The starting design is a 68-residue minibinder with two helices and a short strand, modelled against a Holliday junction endonuclease.

Target sequence: MNYLGIDPGKSGALATILENGTVELFGFSEDTYKESLSYLQGTECRCCLERVGAMPGQGVTSMFKFGENFGFIQGLLAAYSIPYELVTPQKWKKEFQVTGDKNSSIAVCRRLFPDVFLRRTDRCRKDDDGYAEALLMAEYARRKL

Starting binder sequence: MLSESERRTRILQLRLIARAIRHAAEAADRGEVDADRHYVYSPDPELGRALEEIIEALRERGRRRRRQ

The binder's first helix lies across target L18, E24, E35 and Y39. Its strand, residues 39 to 41, pairs backbone to backbone with target V23 and L25, and the loop leading into that strand reaches target R120 to R123 and Y131. No binding measurements enter into this account; all structures and effects are predicted.

## Variant 1: H38E

The binder bearing H38E is predicted to engage the target far less tightly than the starting design, which remains the baseline. Binder H38, just before the strand, hydrogen-bonds to target E24 and rests against F26. The variant has no reliable pose, but placing one carboxylate beside another plausibly turns that hydrogen bond into repulsion.

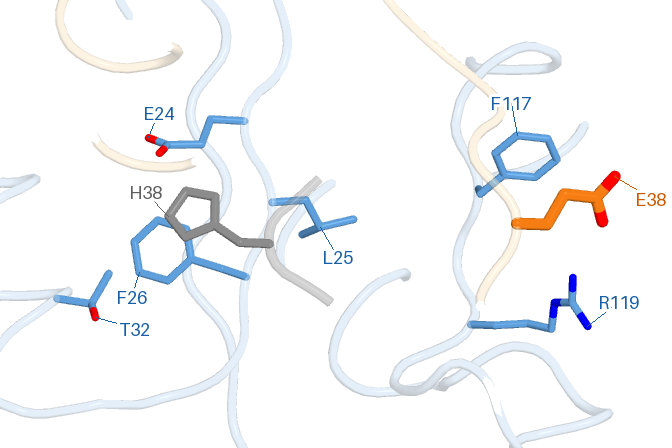
H38E overlaid on the earlier pose near target E24 and F26, with the old side chain gray, the new one orange and target residues blue. Each close-up shows one of several predicted models, with close polar atoms joined by dashes; the text counts only contacts that most of the models share.

## Variant 2: S5M, A35M, V40I, P43Y

Once S5M, A35M, V40I and P43Y are introduced, the predicted interaction weakens sharply, and the baseline stands. On the first helix, M5 touches target E19 without serine's hydrogen bond. M35 only grazes the target, I40 still lies against E24, and Y43 contacts N20 where proline met G21. Binder D34 also trades its salt bridge to target R123 for hydrogen bonds. No single swap can be blamed.

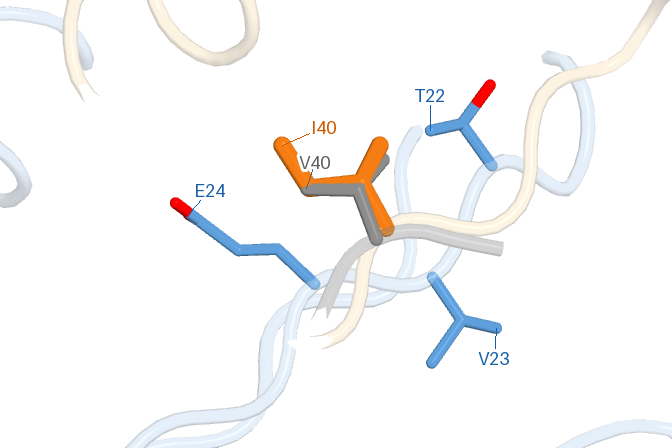
V40I beside target T22, V23 and E24.

## Variant 3: L12A, Q13N, Y39F, P43Y

Relative to the baseline, combining L12A, Q13N, Y39F and P43Y greatly lowers predicted affinity, and the set is dropped. No dependable pose emerges. In the baseline, binder L12 sits against target L18 and Y39, Q13 hydrogen-bonds to N20 and T22, and binder Y39 to the D115 backbone. Shortening both helix side chains may loosen that helix, but the swaps' effects cannot be separated.

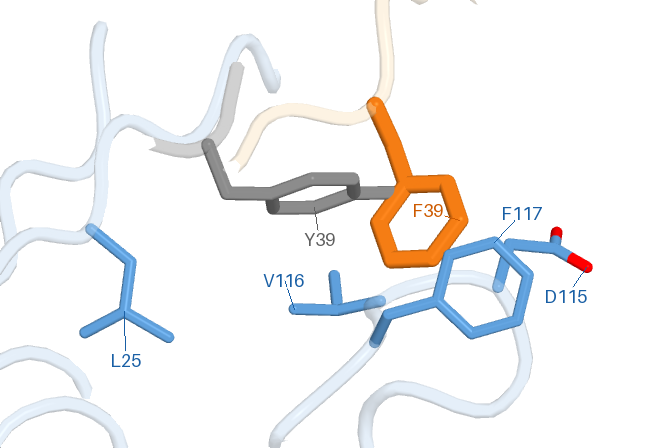
Y39F overlaid on the earlier pose near target L25, D115, V116 and F117.

## Variant 4: Y39V

The binder with Y39V is a stronger predicted hit and becomes the baseline. Tyrosine at this strand position reaches target D115, V116 and F117. Valine gives up the first two, keeps the backbone hydrogen bond to L25 and nestles against L25 and F117. Its compact, β-branched side chain favors strand geometry, which may outweigh the lost reach. Binder R19 also exchanges a hydrogen bond to target S36 for a salt bridge to E35.

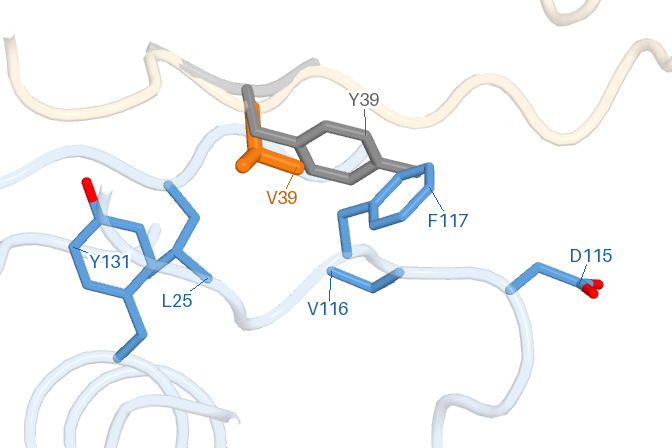
Y39V among target L25, D115, V116, F117 and Y131.

## Variant 5: V40Y

The binder bearing V40Y is expected to hold the target far less tightly than the baseline, which is retained. Binder V40 sits mid-strand against target E24, whereas tyrosine contacts T22 instead, and the salt bridge from binder R19 to target E35 disappears. The ring may be too bulky for this spot.

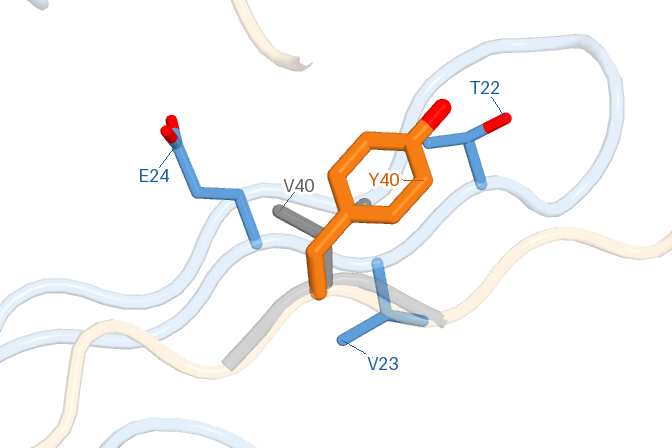
V40Y alongside target T22, V23 and E24.

## Variant 6: V39L

With V39L introduced, the modelled interaction weakens, so valine stays. Leucine preserves the backbone bond and side-chain contact with target L25 but touches Y131 in place of F117, and binder R19 loses its bridge to target E35. Since valine outperforms both leucine and tyrosine, small size and β-branching probably matter more than added hydrophobic surface.

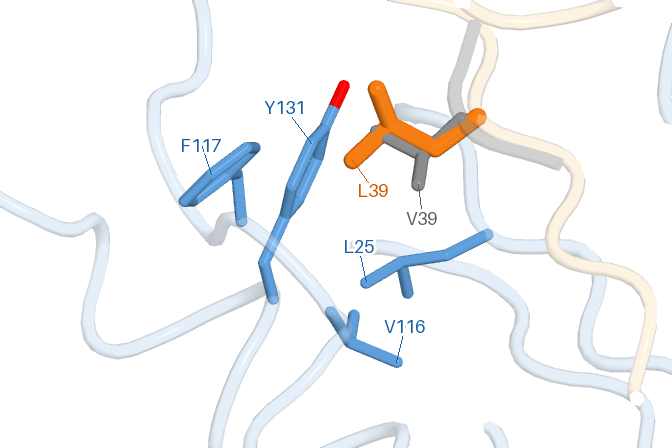
V39L near target L25, V116, F117 and Y131.

## Variant 7: R19W

Against the baseline, R19W lowers predicted affinity and is not kept. From the first helix, binder R19 forms salt bridges with target E24 and E35. Tryptophan spreads over those residues and F26, T32, S36 and Y39, and hydrogen-bonds to E35. Broader contact does not help, perhaps because a rigid ring fits this partly polar surface awkwardly.

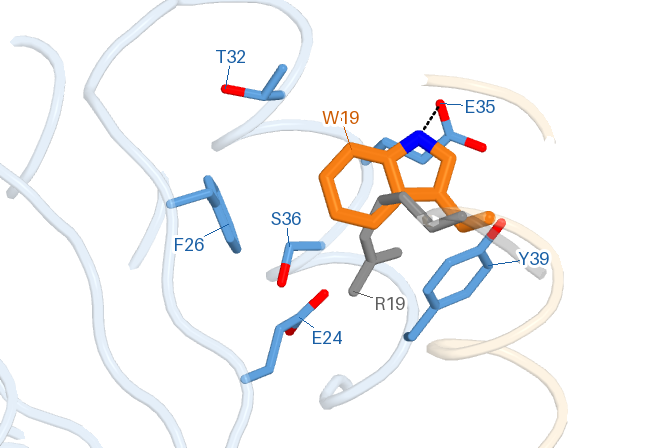
R19W facing target E24, F26, T32, E35, S36 and Y39.

## Variant 8: D34V, D36N, V39P, Y41F

The binder with D34V, D36N, V39P and Y41F is a far weaker predicted hit, leaving the baseline unchanged. It cannot be placed reliably on the target. The loop swaps remove the charges that pair with target R123 and R120, while proline lacks the backbone NH normally used in strand pairing, here opposite L25. F41 retains the ring that meets V23, D115 and V116 in the baseline. Individual contributions are unresolved.

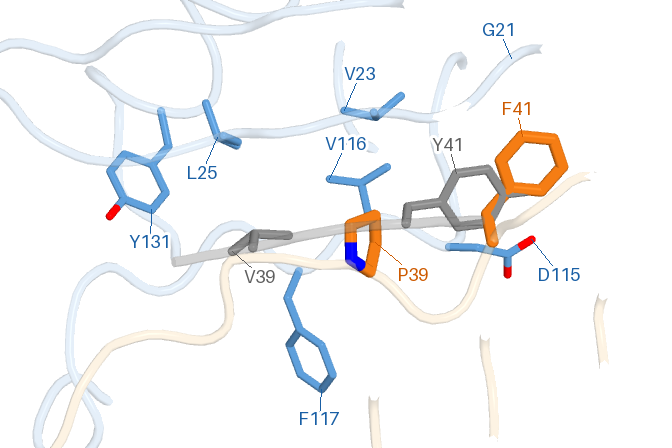
V39P and Y41F overlaid on the earlier pose near target V23, L25, D115 and V116.

## Variant 9: E52I

The binder bearing E52I is predicted to bind about as tightly as the baseline, and the swap is not adopted. Position 52 lies on the binder's second helix, where neither side chain makes lasting contact with the target, which likely explains the indifference.

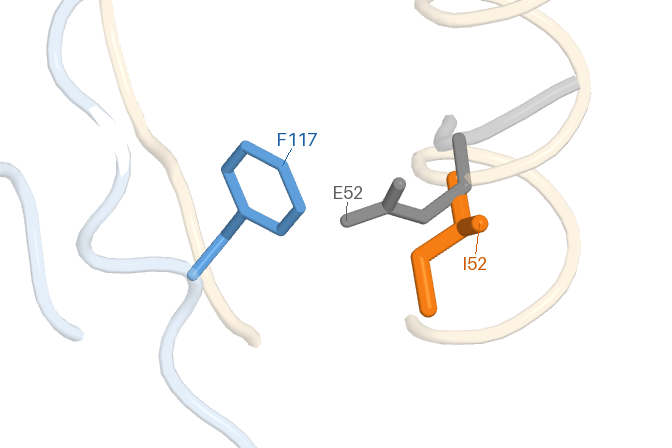
E52I shown with target F117.

## Variant 10: R37Q

After R37Q is introduced, the computed interaction persists essentially unaltered, and the baseline stays. In the binder loop, R37 touches target F117 and uses its backbone to hydrogen-bond with R120 and Y131. Glutamine keeps those bonds, leaves F117 and adds hydrogen bonds to the R119 and T121 backbone. Binder R59 loses its salt bridge to target D122, so gains and losses may cancel.

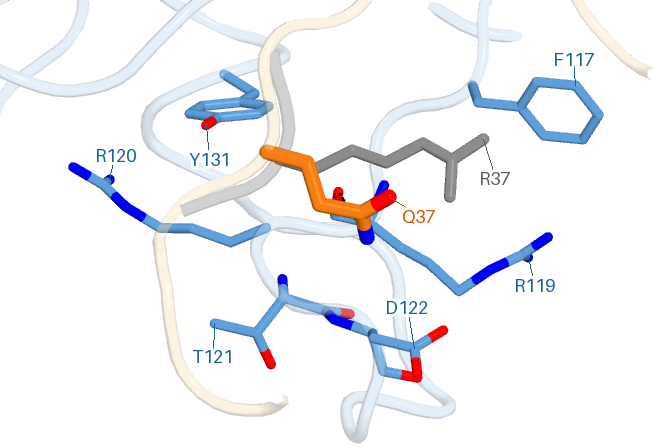
Close-up of R37Q with target F117, R119 to D122 and Y131.

## Variant 11: R15E, R19K, Y41D, E52K

Compared with the baseline, R15E, R19K, Y41D and E52K together cut predicted affinity steeply, and none is kept. There is no trustworthy pose. E15 adds negative charge to a helix facing target E24 and E35, and D41 replaces a ring lying on V23 and V116 with a carboxylate near D115. Either could be unfavorable, but neither is tested alone.

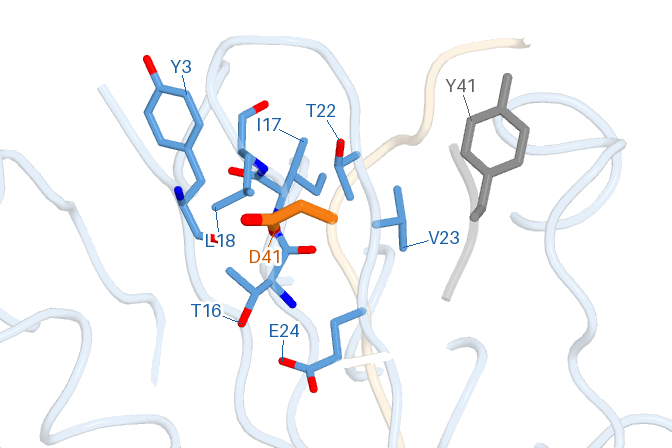
Y41D overlaid on the earlier pose near target T22, V23 and E24.

## Variant 12: R19M

The binder with R19M is a comparable predicted hit to the baseline, which keeps its arginine. Methionine forfeits the salt bridges to target E24 and E35 but lies along F26, T32, E35, S36 and Y39. Charge therefore seems dispensable here. Given the tryptophan result, a long, flexible side chain may be what counts.

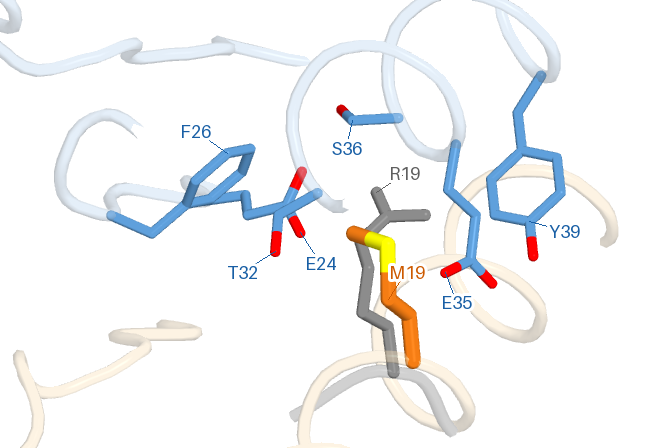
R19M facing target E24, F26, T32, E35, S36 and Y39.

## Variant 13: R37H

The binder bearing R37H is predicted to engage the target more tightly and takes over as the baseline. Histidine retains the contact with target F117 and the backbone bonds to R120 and Y131. It also settles against R120 and T121 and hydrogen-bonds to D122 and the R119 backbone. A compact ring may suit this target loop, adding polar contacts without leaving F117 as glutamine does.

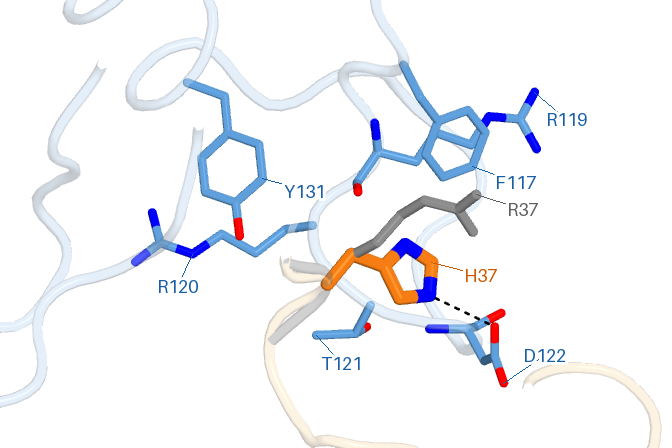
Close-up of R37H with target F117, R119 to D122 and Y131.

## Variant 14: Q13E, L16M, D36E, H37P

Once Q13E, L16M, D36E and H37P are introduced, the predicted interaction strengthens, and all four enter the baseline. On the first helix, E13 keeps the hydrogen bond to target T22 but not N20, while M16 adds T16 to leucine's contacts with L18 and E24. In the loop, E36 abandons the salt bridge to target R120 and hydrogen-bonds to Y131. P37 retains only its backbone bond to Y131. Proline may stiffen the loop enough to offset histidine's lost contacts, though the gain belongs to the set as a whole.

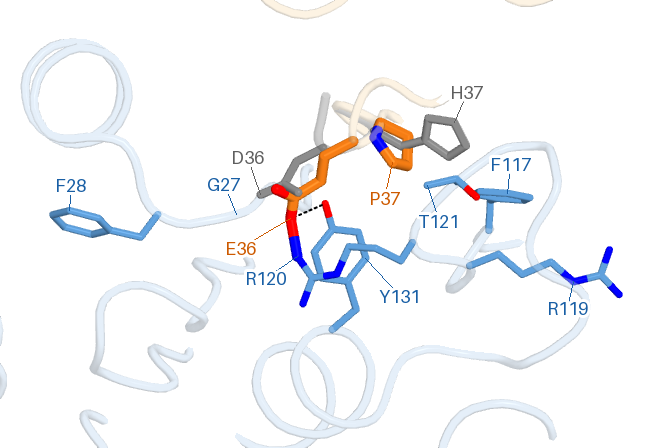
H37P and D36E near target F117, R120, T121 and Y131.

## Variant 15: E36W

Set against the baseline, E36W reduces predicted affinity, so glutamate remains. Tryptophan lies against target F117, R120 and T121 and gains a backbone bond to R120, but binder residues 36 and 37 both lose their hydrogen bonds to Y131. Binder D34 also comes close to the like-charged target D122. The large ring appears to displace the loop from a better arrangement.

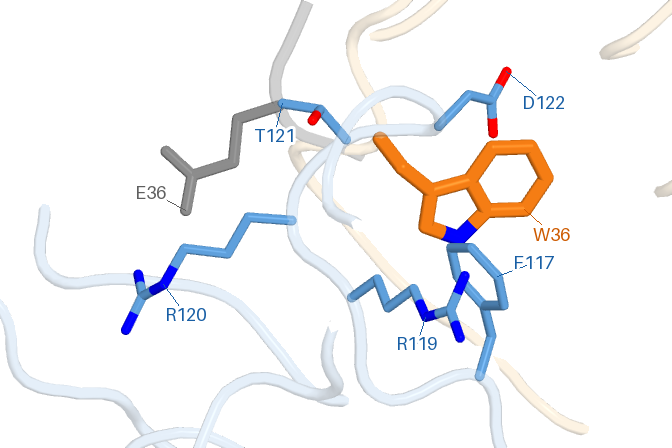
E36W near target F117, R120, T121 and D122, with the old binder overlaid on the new pose.

## Variant 16: V40W

The binder with V40W is a much weaker predicted hit than the baseline, and valine is retained. Like tyrosine, tryptophan contacts target T22 instead of E24. Binder R15 also loses its hydrogen bond to target Y39. The two aromatic swaps together suggest there is little room at this strand position.

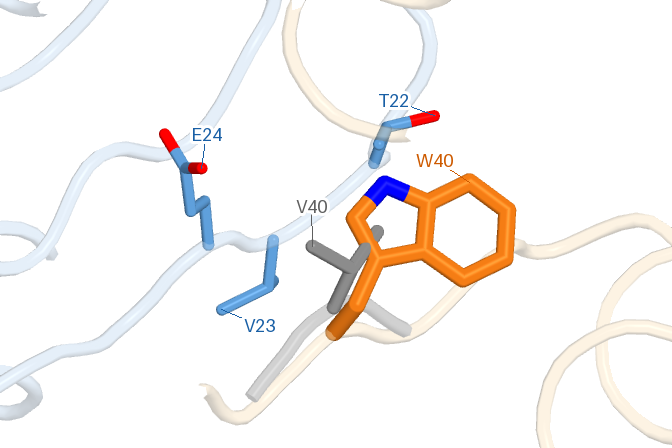
V40W alongside target T22, V23 and E24.

## The best design and what the target favors

Variant 14 is the best overall, with a confidently modelled interface and far better predicted binding than the start. Its net changes are Q13E, L16M, D36E, R37P and Y39V.

Final binder sequence: MLSESERRTRILELRMIARAIRHAAEAADRGEVDAEPHVVYSPDPELGRALEEIIEALRERGRRRRRQ

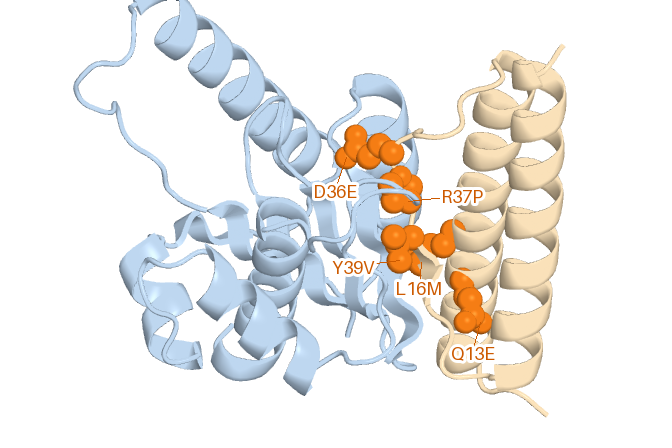
The whole final complex, with the target pale blue, the binder pale orange and side chains that differ from the start as orange spheres.

The predictions favor a binder strand paired with target V23 and L25, carrying compact valines at 39 and 40. Just before it, H38 supplies a hydrogen-bond partner for target E24. Binder Y41 covers target V23 and V116, although it is never varied alone.

On the first helix, the best model has hydrophobic residues at 12 and 16 over target L18, and a long, flexible arginine at 19, where methionine does about as well. In the loop, histidine improves on arginine at 37, while the best combination uses E36 and P37 to hydrogen-bond with target Y131.

The predictions argue against glutamate at binder position 38, aromatic rings at 40, leucine or tyrosine in place of valine at 39, and tryptophan at 19 or 36. They favor side chains that fit over those that simply cover more of the target.